A helix that mixes a few greasy side chains with acids, amides and histidines is an awkward surface to grip. A binder must cover the nonpolar patches without leaving the neighbouring polar groups buried and unpaired. Such a site, flanked by charged loops, was offered to a nanobody by a CRM domain-containing protein from Pseudomonadota. All structures and outcomes here came from a structure prediction model, and real binding may differ.

Target sequence: MPLSKKQIKFLRAKCHDLKAVIMLGQKGLTEEVLNELEIALTHHELVKIKLSVDDRDERKKMIVKICEKSQSKEVQSIGKTLSVYRVNPDKAIIEIPKG

Starting nanobody: QVQLQESGGGLVQAGGSLRLSCAASGRSISDYDMGWFRKAPGKEREFVAAIRRDDGSTYYADSVKGRFAFSRDNAKNTVYLQMNSLKPEDTAVYYCVAYQFEKYGGSYLLPRLYWGQGTQVTVSS

Folding the sequences together gives this model.
């Protein structure tokens, strides 16, 4: 289910206090990076990723691939920084508002 | 540098149980979150379970929830994965992993994962 405008606004406010910033380098979205991202999403639900990709079109494609492979939703993309969200329904850490 | 050694795998009939152990050396597991991944032939490694160092909170993949239980014994520097009601679909090499997230103002890298060598679990019908 897609995130509502209210939910996105709430999650964007949370992004200011994020402790983890994940770097994707020239290797891109490797299996090891996917395993590391899975752990980060499982523990934090909301994760900030720095994309070391200068080309805007390549960066957009990377964002789509990240969300697809990690089963997460894009929350915010500012410059080279992407924030993604995936709920952990049994142990939700972030109390997301209703629609 | 933490080193991890899994044990307790084997062949078991569907519906049976196994207990996997992951013994750590070089560092105390009290400094790490711990996890289990598994890899079946022809599939990517998949998350199975995690346990936090702070409060002992456990996380499970949907496919194993209610059947697997993850526990930590800091005194023995070992973690355990109790696997009950095993299914043929659980057949895989199971890998223990140790990791830490960066503190305030630290590196902006993904958590570094320290992997064990893996232990084979085979569930026959």
């Amino acid at each position: 289910m897609p995130l509502s405008k209210k939910q996105i606004k709430f999650l964007r406010a949370k992004c200011h206090d994020l402790k983890a910033v994940i770097m994707l380098g020239q290797k891109g979205l490797t299996e090891e990076v996917l395993n590391e991202l899975e752990i980060a999403l499982t523990h934090h639900e909301l994760v900030k990723i720095k994309l070391s990709v200068d080309d805007r079109d390549e960066r957009k494609k990377m964002i789509v691939k990240i969300c697809e492979k990690s089963q997460s939703k894009e929350v915010q993309s500012i410059g080279k920084t992407l924030s993604v969200y995936r709920v952990n329904p049994d142990k939700a850490i972030i109390e997301i508002p209703k629609g | 540098q933490v080193q991890l050694q899994e044990s307790g795998g084997g062949l078991v009939q569907a519906g049976g149980s196994l207990r996997l152990s992951c013994a750590a050396s070089g560092r105390s597991i009290s400094d790490y979150d711990m996890g289990w991944f598994r890899k079946a032939p022809g599939k990517e490694r998949e998350f199975v379970a995690a346990i936090r160092r702070d409060d002992g909170s456990t996380y499970y993949a949907d496919s194993v929830k209610g059947r697997f239980a993850f526990s930590r014994d800091n005194a023995k520097n070992t973690v355990y994965l109790q696997m009950n009601s095993l299914k043929p679909e659980d057949t895989a090499v199971y890998y223990c992993v140790a990791y830490q997230f960066e503190k305030y103002g630290g590196s902006y890298l993904l958590p570094r994962l320290y992997w064990g060598q893996g232990t084979q679990v085979t569930v026959s019908s």

Residues are numbered sequentially along each chain, without an antibody numbering scheme. At the start, the nanobody's framework residues F37, F47 and W115 lay against the target helix around N35, E38, I39 and T42. Its CDR3 loop covered the same helix from E36 to H44, while CDR2 reached the target's K91. Every change below was made in the nanobody, on the current lead, which at first was this starting design.

The first step combined Y108L, L110K and L113F in CDR3. The backbone of Y108 had hydrogen-bonded to the target's I22, L110 had touched I22 and E36, and L113 had rested on N35, E36 and I39. The variant was less likely to bind, by the model. It docked differently, with L108 near the target's F10, I96 and P97, K110 near A92, I93 and E95, and F113 near M1, V87 and P89. These three residues had left their original site, suggesting that the altered loop no longer suited it.

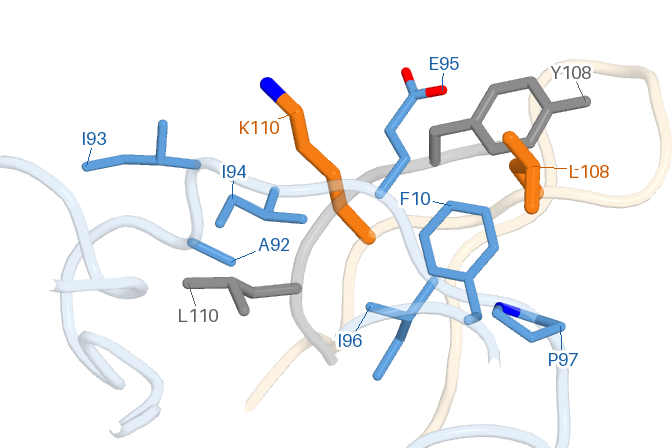
Y108L and L110K near target F10, I93, E95 and I96, with the old binder laid onto the new pose, old side chains gray, new ones orange and target residues blue. In every panel, a dashed line is a polar contact in that particular model; a bond that most other predictions lack is treated as absent in the text.

The second step tried L113F again, now with Y104T and L109P. Besides the helix contacts of L113, little was directly at stake: Y104 had no stable partner, and L109 only grazed the target's V21 to M23. These changes were predicted to impair binding. The pose shifted, F113 kept E36 and I39 but lost N35, and neither T104 nor P109 held the target. The nanobody's R52 and P111 gained contacts, while K65, L110 and W115 each lost one. A bulkier ring or a stiffer loop may have nudged the nanobody out of place.

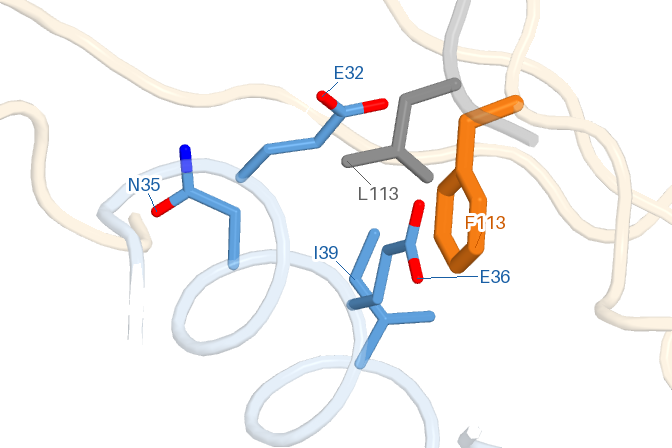
L113F beside target E32, N35, E36 and I39.

Next came Y108A, L110I and L113G, at the three positions spanning the target's I22 and the helix from N35 to I39. By the model, this nanobody was far less likely to bind. It had no reliable pose, so no new contacts could be read. Alanine and glycine remove much nonpolar surface, and glycine also loosens the backbone, either of which could have weakened the loop's hold.

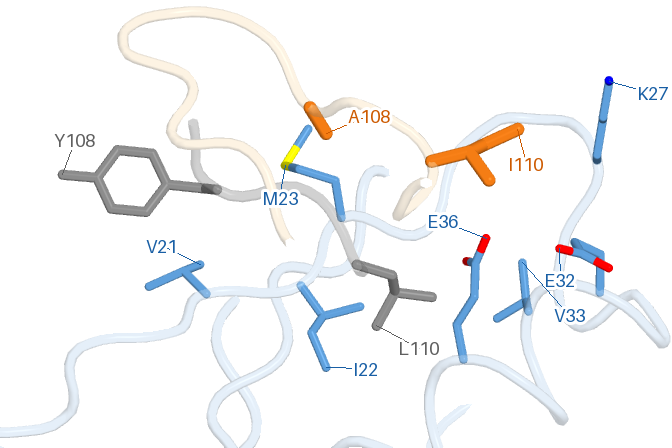
Y108A and L110I overlaid on the lead's pose, near target V21, I22, M23 and E36.

The fourth step made A50G in CDR2, with Y99R and Y108H in CDR3. A50 had only brushed the target's H43, and Y108 had its backbone bond to I22. Y99 had both covered I39 and H43 and hydrogen-bonded to H43. A severe impairment of binding was predicted, and the model settled on no arrangement. Y99R was a plausible cause, since it put a flexible, charged chain where a flat ring had met an isoleucine and a histidine.

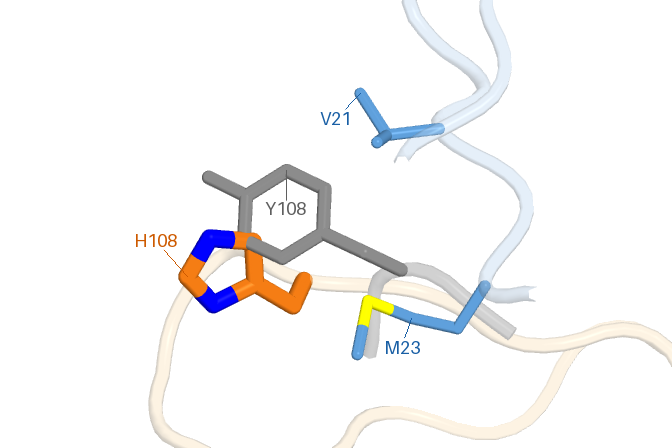
Y108H overlaid on the lead's pose, beside target V21 and M23.

In the fifth step, R52H and S57D altered CDR2 residues that lightly touched the target's H43 and K91, respectively, while L110A shortened the leucine lying on I22 and E36. The model judged the result much less likely to bind and could not place it with confidence. An aspartate near a lysine might look attractive, but any benefit was possibly outweighed by the loss of the leucine's bulk or the arginine's reach.

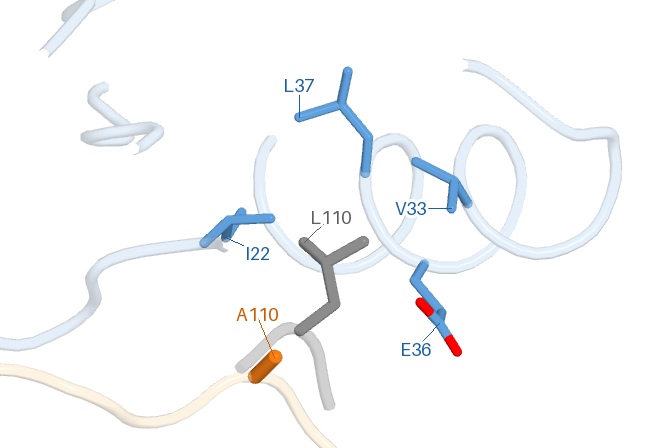
L110A overlaid on the lead's pose, among target I22, V33, E36 and L37.

The sixth step brought together Y104G, Y108F and L110W. Y104 had no steady partner, whereas Y108 and L110 both met the target's I22, and L110 also reached E36. Predicted binding was essentially unchanged. G104 remained free, F108 moved against the target's A20, and W110 lay on I22 and M23 while forming a backbone hydrogen bond with V21. This edge of the site apparently accepted large nonpolar rings, trading one backbone bond for another. The current lead was retained.

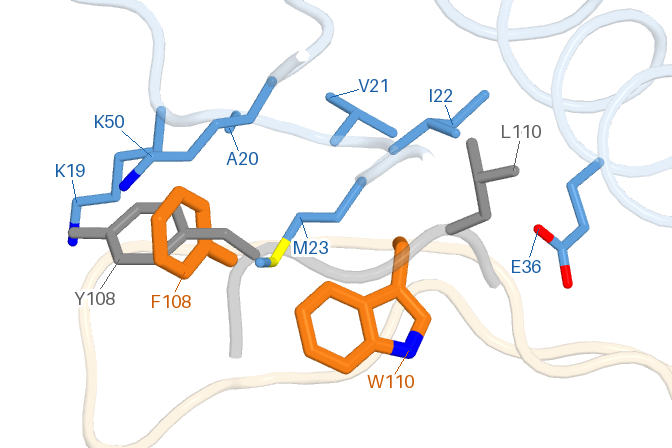
L110W and Y108F along target A20, V21, I22 and M23.

A50N, Y59F and Y104F followed. A50 sat at the fringe of the target's H43, Y59 in CDR2 lay across T42, H43 and K91, and Y104 was unengaged. The combination was predicted to impair binding, and its pose was uncertain. Each tyrosine lost only a hydroxyl, whereas asparagine added size and polarity close to the helix. Crowding at position 50 was therefore one possible explanation.

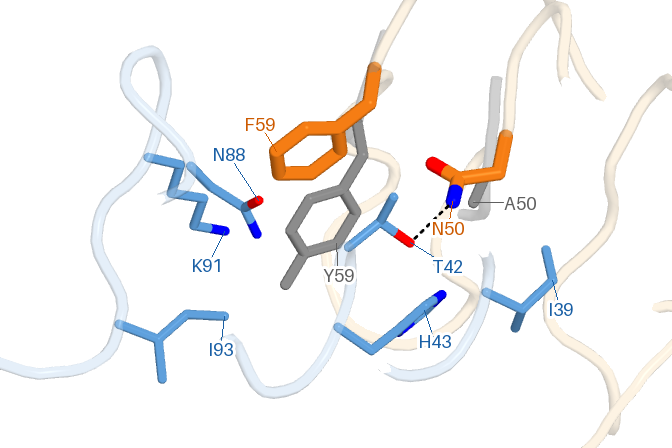
Y59F and A50N near target T42, H43, N88 and K91.

The eighth step introduced F101S, Y108R and L113S. F101 had spread over the target's I39, A40, H43 and H44, L113 had covered N35, E36 and I39, and Y108 had bonded to I22. Binding became far less likely, by the model, and no dependable complex emerged. Two small polar serines probably could not replace the hydrophobic cover on either side of I39.

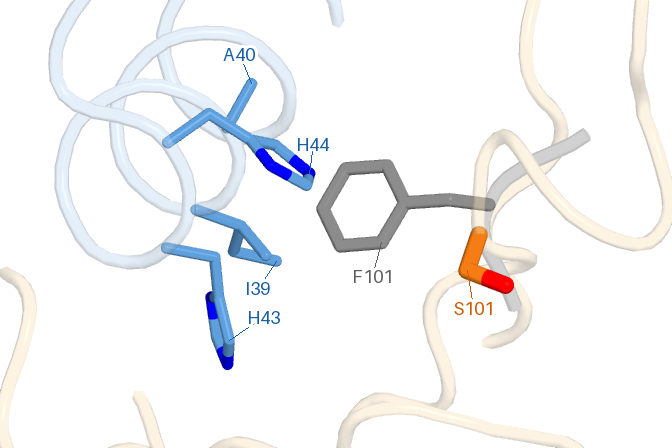
F101S facing target I39, A40, H43 and H44.

The ninth step made Y99F, F101Y and P111T. The two rings had shared the target's I39 and H43, and P111 had touched E36. Conservative as the ring changes looked, the set was predicted to impair binding greatly, leaving no trustworthy pose. Phenylalanine at 99 could not make the tyrosine's side-chain hydrogen bond to H43, and tyrosine at 101 brought a hydroxyl to a partly nonpolar patch. Either could have been costly.

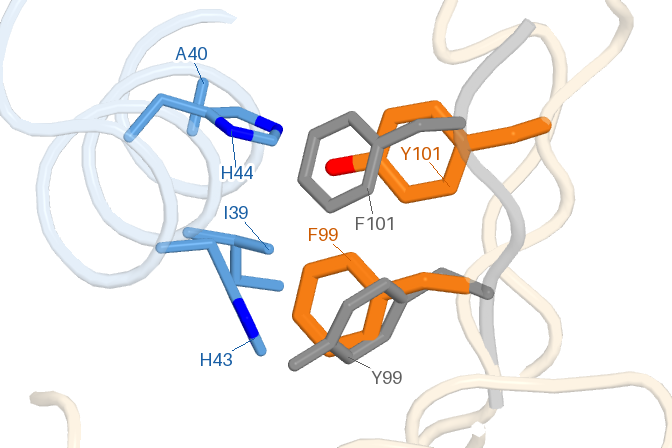
F101Y and Y99F overlaid on the lead's pose, against target I39, A40, H43 and H44.

The tenth step replaced the same two rings through Y99P and F101I, and added Y108T at the residue bonded to the target's I22. This variant was much less likely to bind, by the model, which found no convincing placement for it. Proline offers neither a broad face nor a hydroxyl for H43, and it constrains the base of CDR3. Every variant lacking Y99 had so far fared badly, though always with other changes present.

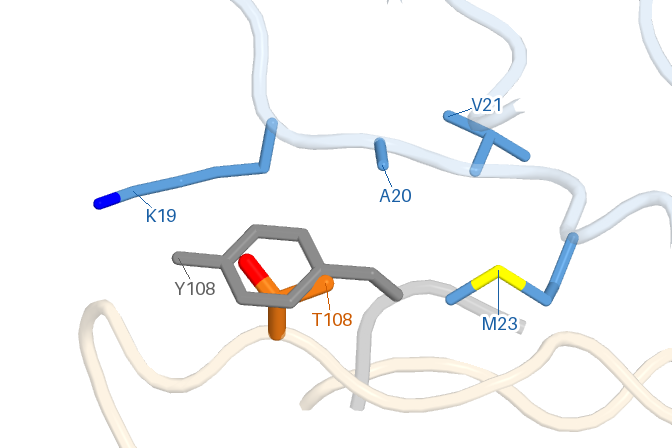
Y108T near target K19, A20, V21 and M23.

The eleventh step combined Y59F, F101I and Y104F. Y59 had lain on the target's T42, H43 and K91, F101 had spanned I39 to H44, and Y104 had lacked a regular contact. Together they were predicted to improve binding, and the variant became the current lead. F59 kept the old contacts and added the target's N88. I101 held only H43 and H44, but F104 now nestled against L18, H44 and I94, and the nanobody's E102 gained a backbone hydrogen bond to H44. The new nonpolar contacts may have compensated for the smaller residue at 101. In hindsight, A50N looked the likelier problem in the seventh step, and Y99P or Y108T in the tenth.

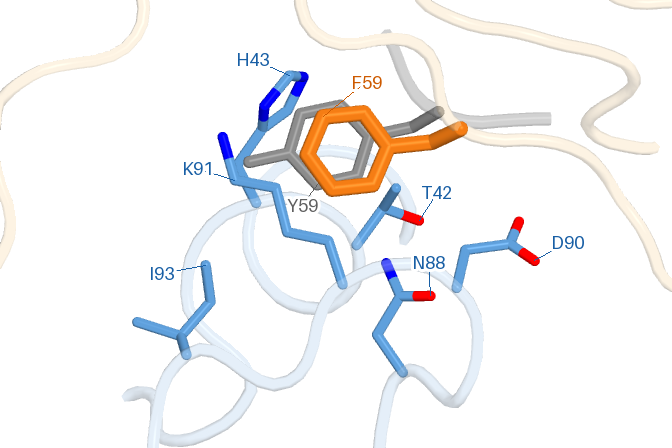
Y59F among target T42, H43, N88 and K91.

On this new background, the twelfth step made R52N, Y99A and F104Y. R52 now leaned on the target's H43, Y99 still held I39 and H43, and F104 touched L18, H44 and I94. The predicted impairment of binding was large, with no well-defined pose. Shortening both R52 and Y99 withdrew two partners from H43, which probably mattered more than the restored hydroxyl at 104.

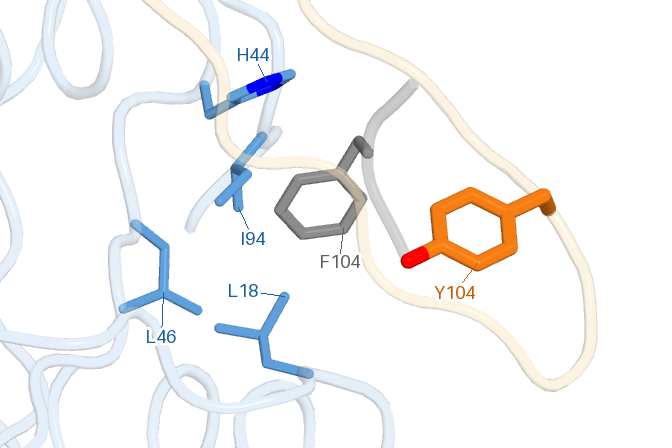
F104Y overlaid on the lead's pose, near target L18, H44, L46 and I94.

D55Y, F59K and L110S made up the thirteenth step. D55 in CDR2 had formed a salt bridge with the target's K91, F59 had covered T42, H43, N88 and K91, and L110 had touched V21 and E36. By the model, the nanobody became far less likely to bind, and its position could not be resolved. Removing an acid and adding a lysine near K91 plausibly turned attraction into repulsion, while serine gave up nonpolar contact in CDR3.

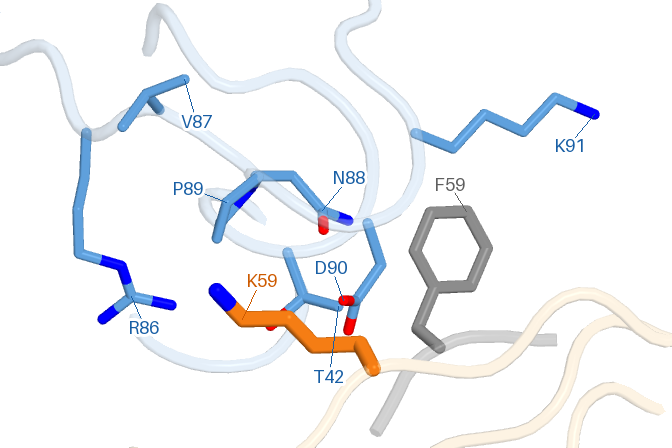
F59K near target T42, N88, D90 and K91.

The fourteenth step paired two reversions, I101F and F104Y, with P111T. I101 had touched the target's H43 and H44, F104 had met L18, H44 and I94, and P111 had rested on E36 and I39. The result was more likely to bind, by the model, and took over as the current lead. In a shifted pose, F101 again spanned I39, A40, H43 and H44, Y104 met K19, and T111 had no lasting contact. The nanobody's G106 and S107 hydrogen-bonded to the backbone of the target's D17 and K19, respectively, and D33 gained H43. Meanwhile, E102 lost its bond, and S57 and K65 lost some packing. Replacing proline may have freed CDR3 to settle along the target's backbone, although that change was never tested alone.

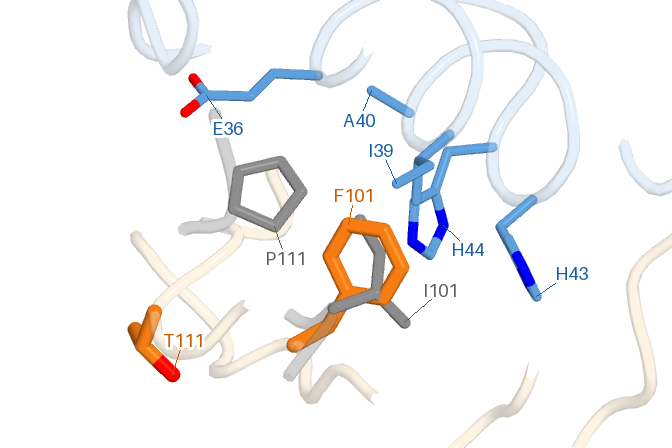
I101F and P111T beside target E36, I39, A40, H43 and H44.

The fifteenth step enlarged three side chains through D33E, D55Y and F101W. D33 in CDR1 had touched the target's H43, D55 had paired with K91, and F101 had covered the patch from I39 to H44. The model predicted sharply impaired binding and gave no credible pose. The salt bridge could no longer form, and the larger glutamate and tryptophan may have crowded H43.

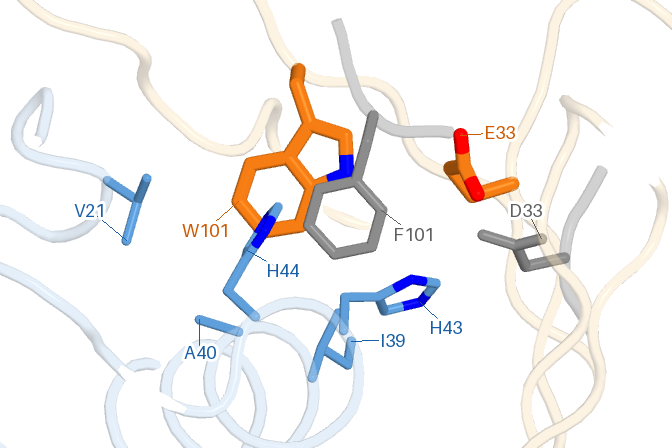
F101W and D33E near target I39, A40, H43 and H44.

The sixteenth step tried F59W, F101M and Y104V. F59 had sat against the target's T42 and N88, F101 against I39, A40, H43 and H44, and Y104 against K19. This variant was far less likely to bind, by the model. Without a firm pose, contacts could not explain why, though tryptophan may have been too wide at 59, and valine too short to reach K19.

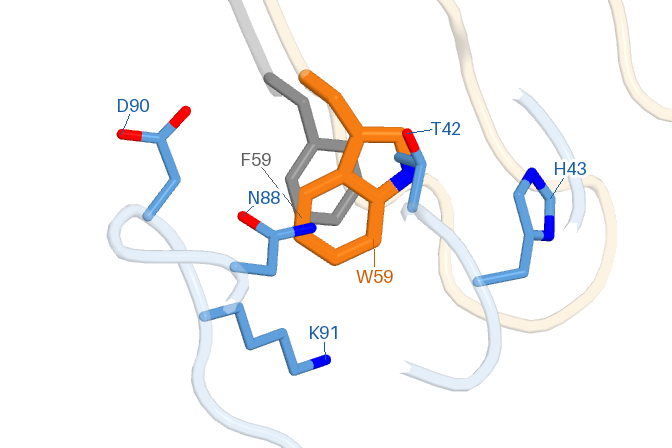
F59W near target T42, H43, N88 and K91.

The best design was therefore the one from the fourteenth step. It differed from the start only by Y59F and P111T, yet was far more likely to bind, by the model, with moderate confidence in its interface.

Final nanobody: QVQLQESGGGLVQAGGSLRLSCAASGRSISDYDMGWFRKAPGKEREFVAAIRRDDGSTFYADSVKGRFAFSRDNAKNTVYLQMNSLKPEDTAVYYCVAYQFEKYGGSYLLTRLYWGQGTQVTVSS

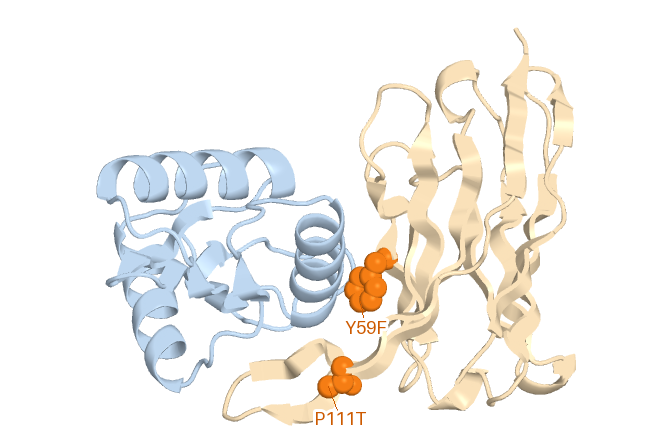
The final complex, with the target pale blue, the nanobody pale orange and the side chains at Y59F and P111T shown as orange spheres.

Because changes always came in groups, the lessons for single positions remained inferences. The predictions favored hydrophobic cover on the target's I39 and T42, supplied by the nanobody's F37, F47, F59, Y99, F101, L110 and L113. Position 99 appeared to need tyrosine, with both its ring and its hydrogen bond to the target's H43. Position 101 suited phenylalanine, with isoleucine workable in one setting, and position 110 accepted leucine or tryptophan. At the rim, the predictions favored complementary charges: the nanobody's D55, K65 and E44 opposite the target's K91, D90 and K69. They also favored a CDR3, here with threonine at 111, that could hydrogen-bond to the target's backbone at D17 and K19. They argued against replacing Y99 or D55, putting small or charged residues at 110, shrinking L113, placing lysine at 59, or forcing tryptophan into 59 or 101.